Substitutions in a nanobody designed against a NusG-like protein

The target is a NusG-like N-terminal domain-containing protein from Deferribacter, and the sequence used may be one domain of it. The site spans helices, strands and loops, combining a hydrophobic patch with several acidic side chains. All structures and binding outcomes here come from a structure prediction model, and none is measured.

Target sequence: MQKRWRCIYCKPKSAKIAKFHLERAGYEVFHPLFKEKKRVAGKLNEVTSELFPNYLFVRFELEDYRLVKYTRGVSKVIMGENGEPAEVPEEIILSIKNQMKDGFVVLEKSFEKGEKVYITDGPFKGFEAIFLEEIKPKDRVLILLKTISGELKVEIDESYLQAKK

Starting nanobody sequence: QVQLVESGGGLVQAGGSLRLSCAASGFTPPNAIIWWYRQAPGKEREWVAAINLGRRIRWYADSVKGRFTISRDNAKNTVYLQMNSLKPEDTAVYYCNVFFFGPGIRLPNYWGQGTQVTVSA

Structure prediction before any mutation:
């Protein structure tokens, strides 16, 4: 049987442990990480984050399922509808790897606080606003909309925004 | 389980635009990846674009960078592929698929019927 990329769910805080033991057992493992900036104690810091929290990609043959499942740090092997470990299309793995620089996935550039933006969709289409911050989940943002009656903080989908040149 | 339906294809002249939709029904985990693939007659299926829903990360094949944009609508559980500056070589059936993670979740193993995009010279 050919080796296929598959996915595992790790025990809490155990992705590094699972990766270590799987690699020692001879498996190819992919743990996509990226750098992001987070405000910690009022200071903007660069931190390392998991693209898929608590998941690893592992390349293995179907007959190795039990060896992978019972490796230290592994909680579950993600299953397909056919009752076998789900396959991850290799094109997905390669596409993520192709977006990496210096070992980290390069994220699409986020707006900066105070940046002028233009609203391209939704009930505020056509308005200019000031980008304030990202809200979790990360596809929501807080903007400052200037109106005739004053300033209004609005939560909006980030996909509705475009940077004003 | 998650079901995906592609729509929005059609006939368009070169240089034109189309917006494809990938509508998901059922559970859509916050860390899912939605992909667009395309397949022209007599050619292998090729990857076009992807979006990771939880991290707002987007990927594009080199052949479509700068012309295609993948996005999502939080309110409609739908992923879009905005295709601009279309070329005859973009003619293909376009498919979407999902890859997502969750304890106990099983991934679908089949392709939908897709949506035909035809770009005339």

Numbering is sequential along each chain, not by an antibody scheme, and residues belong to the nanobody unless assigned to the target. Each variant is compared with the parent sequence, the best design up to that point.

The first variant has threonine in place of Leu53, a CDR2 residue with no steady target contact. Predicted binding is essentially unchanged, and the parent sequence is kept. Threonine also stays clear of the target, which probably explains the tolerance, although Arg106 stops packing against target Met79.

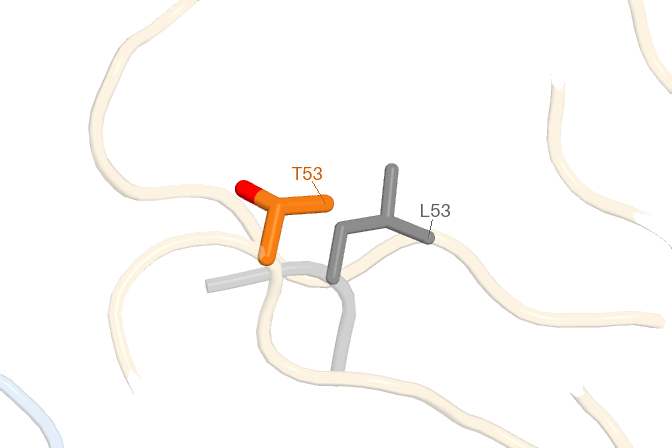
Threonine in place of Leu53, with no target residue near enough to draw; close-ups show the old side chain in gray, the new in orange and target residues in blue. Dashes in these pictures mark polar contacts in a single prediction; only those that persist from model to model count as bonds in the text.

Threonine in place of Asn52 alters a CDR2 residue that only grazes target Leu51 and Phe52. This variant outperforms in silico and becomes the parent sequence. Thr52 packs against target Phe52, and its methyl group plausibly suits an aromatic ring better than a polar amide does. Arg55 also gains a salt bridge to target Glu36, while Arg106 loses its packing on target Met79.

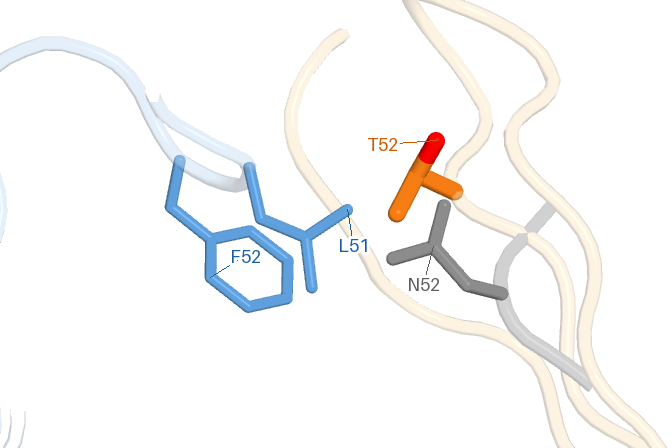
Threonine in place of Asn52, with target Leu51 and Phe52.

Asparagine in place of Arg55 in CDR2 removes a side chain that pairs with target Glu36 but lies near the like charge of target Lys38. The substitution is predicted to be harmless, with no gain, and is not kept. The nanobody shifts, leaving Asn55 in faint contact with target Glu108, Asp139 and Ser159. Arg56 takes over the bridge to target Glu36 and Lys76 pairs with target Asp121, which may offset the loss.

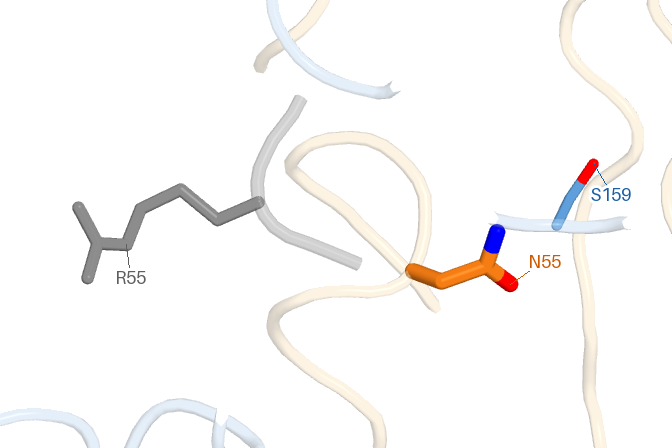
Asparagine in place of Arg55, with target Ser159 and the old binder laid onto the new pose.

In CDR3, Phe101 packs against target Cys7, Phe52, Tyr55 and Phe57. With isoleucine in place of Phe101, the design comes out level in the prediction, so phenylalanine stays. Isoleucine loses target Cys7 but still reaches the aromatic residues, suggesting that a sizeable aliphatic group can serve in this background.

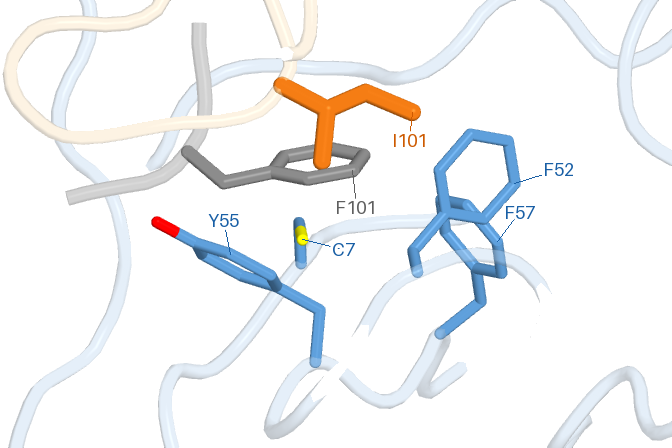
Isoleucine in place of Phe101, with target Cys7, Phe52, Tyr55 and Phe57.

Proline in place of Leu107 changes a CDR3 residue that packs on target Ala86 and forms a backbone hydrogen bond with target Met79. The variant is more likely to bind, by the model, and becomes the parent sequence. Proline gives up the hydrogen bond and packs on target Ile78. Elsewhere, Arg56 gains packing and a salt bridge with target Glu158, and framework Arg72 pairs with target Asp139. The ring restricts the backbone and may hold CDR3 in a favorable shape.

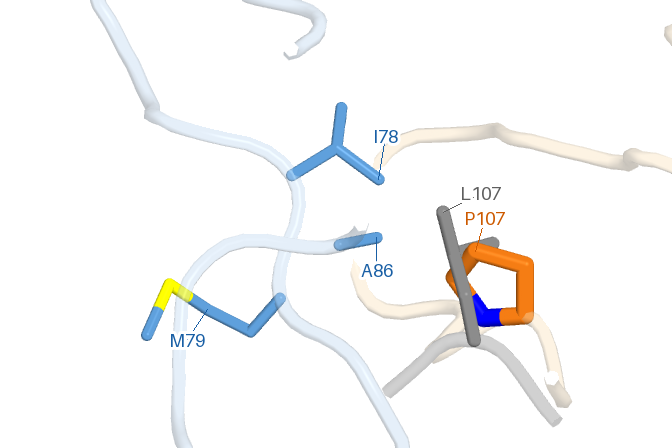
Proline in place of Leu107, with target Ile78, Met79 and Ala86.

The neighboring Arg106 lies against target Met79 and Gly80. Tyrosine in place of Arg106 greatly reduces predicted binding and is dropped. The tyrosine makes only slight contact with those residues. A flexible, positively charged side chain probably fits this loop, which carries target Glu81, better than a rigid, neutral ring.

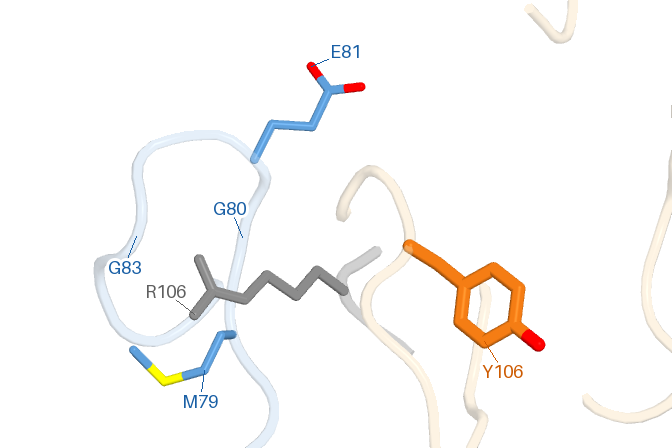
Tyrosine in place of Arg106, with target Met79, Gly80, Glu81 and Gly83.

The next variant combines alanine in place of Phe101, which packs on target Cys7, Phe52 and Tyr55, with leucine in place of Pro107, which packs on target Ile78. It comes out far behind in the prediction and is discarded. Ala101 loses target Cys7, and Leu107 lies against target Glu87. The pose shifts, parting Trp35 from target Pro89 and Thr52 from target Phe52, while Phe99 moves onto target Phe52 and Phe57. Lost hydrophobic bulk and a looser loop could both contribute, and this variant cannot separate them.

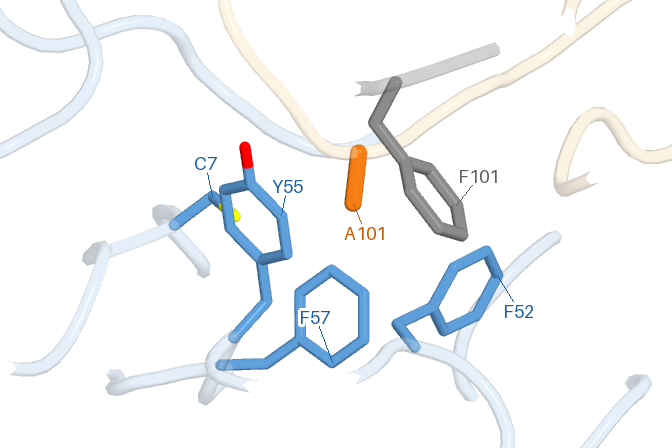
Alanine in place of Phe101, with target Cys7, Phe52, Tyr55 and Phe57 and the old binder laid onto the new pose.

Phenylalanine in place of Ile105 enlarges a CDR3 residue that just brushes target Ile78 and Met79. The variant underperforms in silico and is not retained. The ring packs on target Ile78 and Ala86, but Arg56 loses its packing on target Glu158 and Arg72 its bridge to target Asp139. Accommodating the ring may disturb the fit elsewhere.

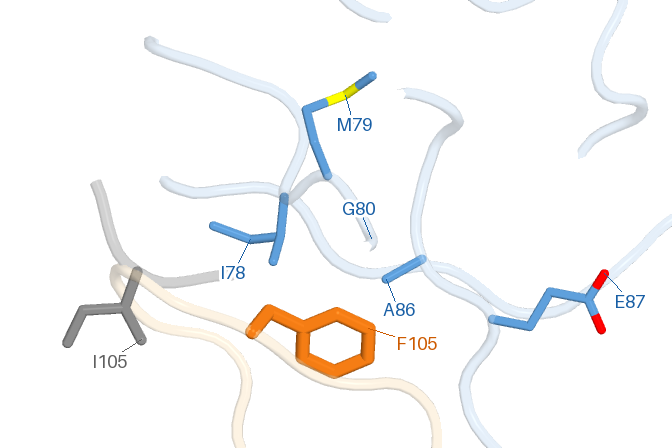
Phenylalanine in place of Ile105, with target Ile78, Met79, Gly80, Ala86 and Glu87 and the old binder laid onto the new pose.

Threonine in place of Arg58 is paired with isoleucine in place of Phe101. Arg58, in CDR2, packs on target Ser110 and bridges to target Glu158, while Phe101 rests on target Cys7, Phe52 and Tyr55. Together the substitutions are predicted to be very harmful, and the parent sequence stands. Thr58 hydrogen-bonds to target Glu108, but Ile101 only skims target Tyr55. Trp59 loses its hydrogen bond to target Ser95, and Arg106 its packing on target Gly80. Isoleucine was tolerated in an earlier parent, so the cost may depend on the background or the combination.

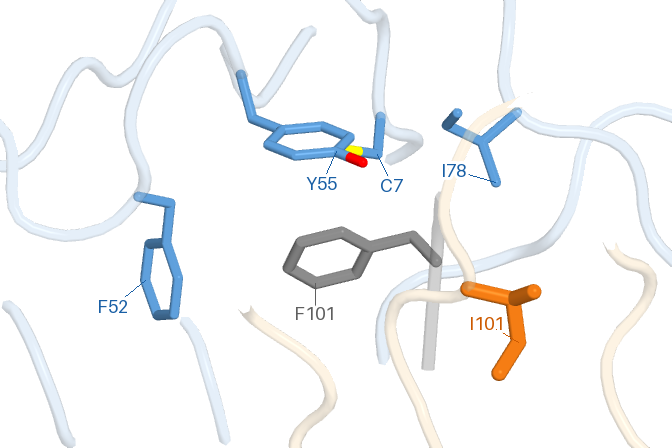
Isoleucine in place of Phe101, with target Cys7, Phe52, Tyr55 and Ile78.

Gly54 of CDR2 is in marginal contact with target Asp139. Arginine in place of Gly54 leaves predicted binding about the same and is not carried forward. The arginine packs on target Pro53 without forming a salt bridge, and Asn109 gains a hydrogen bond to target Glu81. The position appears to have room for a long side chain but little use for this one.

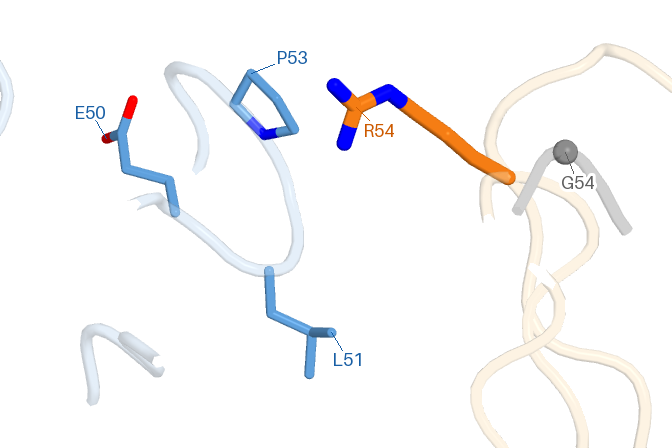
Arginine in place of Gly54, with target Glu50, Leu51 and Pro53.

Serine in place of Ile33 changes a CDR1 residue packed against target Phe52 and Ile92. By the model, this variant is much less likely to bind, and it is set aside. Serine scarcely reaches target Phe52 and the pose shifts, separating Trp35 from target Pro89 and Arg56 from target Glu158. A small polar group probably leaves this hydrophobic surface poorly covered.

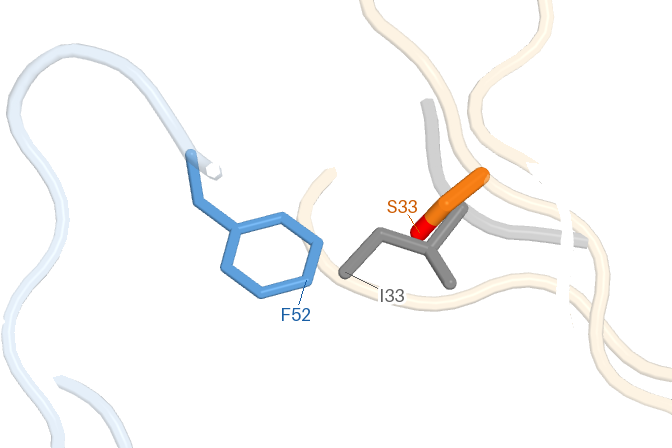
Serine in place of Ile33, with target Phe52 and the old binder laid onto the new pose.

Another variant joins threonine in place of Leu53, which here grazes target Asp139, with threonine in place of Arg58, which contacts target Ser110 and bridges to target Glu158. Predicted binding is improved, and this becomes the parent sequence. Neither threonine holds a steady target contact, and Arg55 now sits near the like charge of target Lys136, so the contacts do not explain the gain. Neither substitution is tested alone in this background, but the Arg58 salt bridge is evidently dispensable.

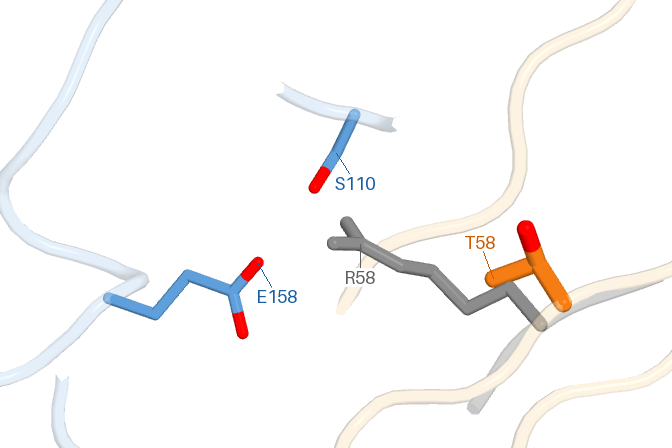
Threonine in place of Arg58, with target Ser110 and Glu158.

Phenylalanine in place of Ile105 is tested on the new parent, where isoleucine still lightly touches target Ile78 and Met79. The design falls far behind in the prediction and is rejected. This time the ring adds no packing. Ile57 loses target Phe34, although Phe101 gains a backbone hydrogen bond to target Tyr55 and Arg55 moves away from target Lys136. Both results suggest that the ring unsettles the wider interface, whether or not it packs locally.

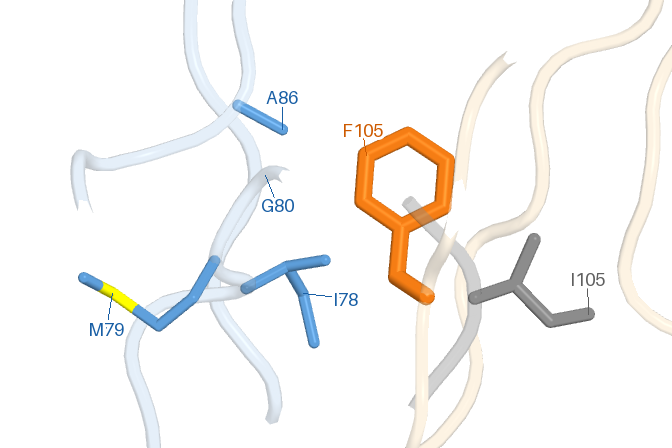
Phenylalanine in place of Ile105, with target Ile78, Met79, Gly80 and Ala86.

Serine in place of Gly102 is combined with tyrosine in place of Arg106, both in CDR3. The Gly102 backbone hydrogen-bonds to target Tyr55, while Arg106 hydrogen-bonds to the backbone of target Gly80 and packs on target Gly80 and Glu81. The pair underperforms badly in silico and is not kept. Both hydrogen bonds disappear, Tyr106 lies on target Met79, and the shifted pose separates Trp35 from target Pro89 and brings Asp73 near target Asp121, a like charge. Tyrosine alone was already costly, so the effect of serine is unresolved.

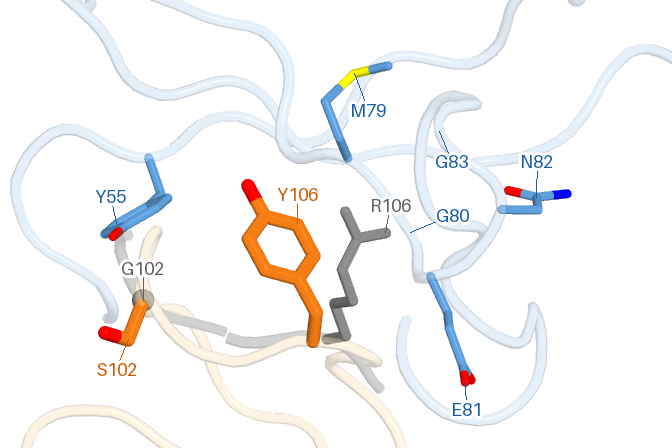
Serine in place of Gly102 and tyrosine in place of Arg106, with target Tyr55, Met79, Gly80, Glu81, Asn82 and Gly83.

Pro107 packs on target Ala86 in the current parent. Leucine in place of Pro107, now on its own, is predicted to be strongly harmful, and proline stays. Leucine also packs on target Ala86, while Phe101 gains a backbone hydrogen bond to target Tyr55 and Asp73 approaches target Asp121. With the local contact preserved, the loss more likely reflects proline's effect on loop shape.

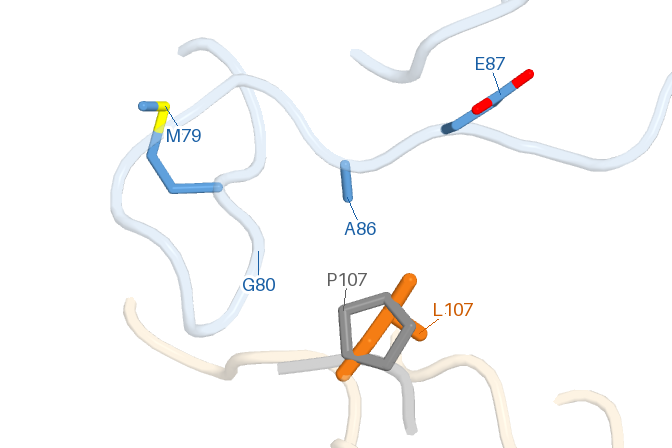
Leucine in place of Pro107, with target Met79, Gly80, Ala86 and Glu87.

Phenylalanine in place of Ile105 and tyrosine in place of Arg106 together replace light contact with target Ile78 and Met79 and the arginine's hold on target Gly80 and Glu81. Predicted binding is sharply reduced, and the variant is discarded. Phe105 remains peripheral, and Tyr106 packs along target Met79 to Glu81 without the hydrogen bond. In the shifted pose, Phe99 meets target Pro89 and Ile92, but Trp35 leaves target Pro89 and Pro103 leaves target Tyr9. Each substitution was unfavorable alone, and aromatic packing apparently cannot compensate.

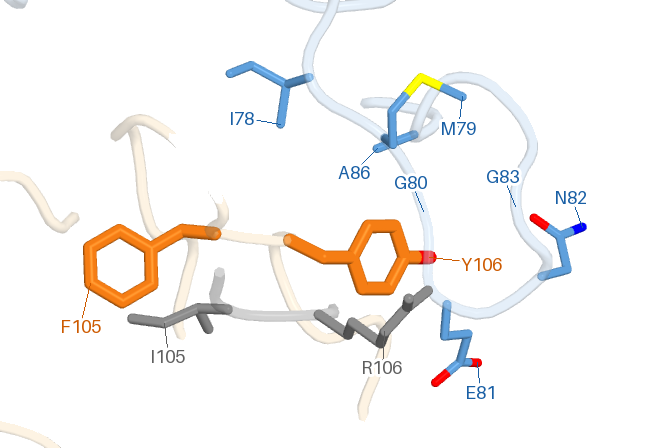
Phenylalanine in place of Ile105 and tyrosine in place of Arg106, with target Ile78, Met79, Gly80, Glu81, Asn82, Gly83 and Ala86.

Arginine in place of Pro107 puts a charge at the position that packs on target Ala86. The model finds this variant far less likely to bind, and the parent sequence is retained. Arg107 packs against target Glu81 and forms a salt bridge with it, but Arg106 loses its packing on target Gly80 and Glu81. The new arginine seems to displace its neighbor while removing proline's backbone restraint.

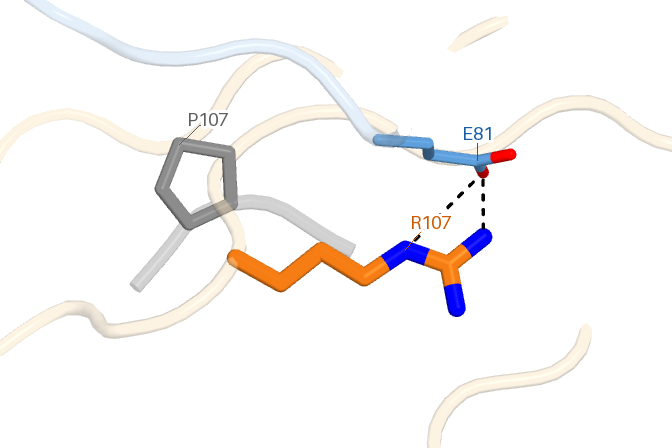
Arginine in place of Pro107, with target Glu81 and the old binder laid onto the new pose.

The best design carries Thr52, Thr53, Thr58 and Pro107. It comes out far ahead of the starting sequence in the prediction, and its interface is modelled with confidence.

Final nanobody sequence: QVQLVESGGGLVQAGGSLRLSCAASGFTPPNAIIWWYRQAPGKEREWVAAITTGRRITWYADSVKGRFTISRDNAKNTVYLQMNSLKPEDTAVYYCNVFFFGPGIRPPNYWGQGTQVTVSA

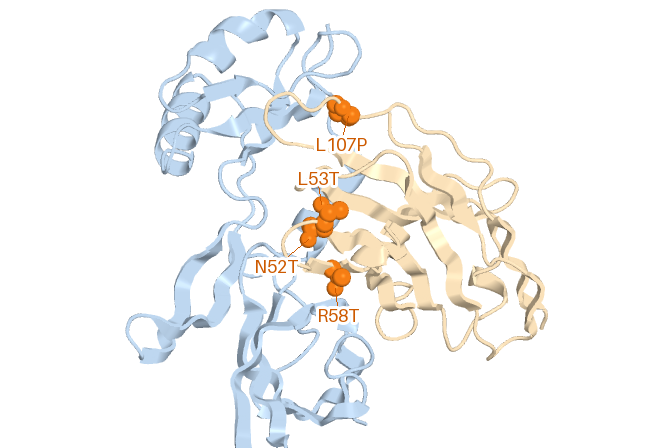
The final complex, with the target in pale blue, the nanobody in pale orange and side chains that differ from the start as orange spheres.

For this target, the predictions favor a well-covered hydrophobic patch. Ile33 and Thr52 pack on target Phe52, Trp35 on target Pro89 and Ile92, and Phe101 on target Cys7, Phe52 and Tyr55. Position 33 appears to need nonpolar bulk, and phenylalanine is the safer choice at 101. Trp47, Ile57, Trp59 and Phe99 extend the packing, and Arg55, Arg56 and Arg72 pair with target Glu36, Glu158 and Asp139, respectively. Of these residues only Arg55 is varied, and it proves replaceable. Positions 53 and 58 need no direct contact, and threonine at both is favored as a pair.

In CDR3, the predictions favor arginine at 106 against target Gly80 and Glu81, proline at 107, and isoleucine at 105, with Gly102 retained beside target Tyr55. They disfavor serine at 33, phenylalanine at 105, tyrosine at 106, and leucine or arginine at 107, even where the replacement makes a new contact of its own.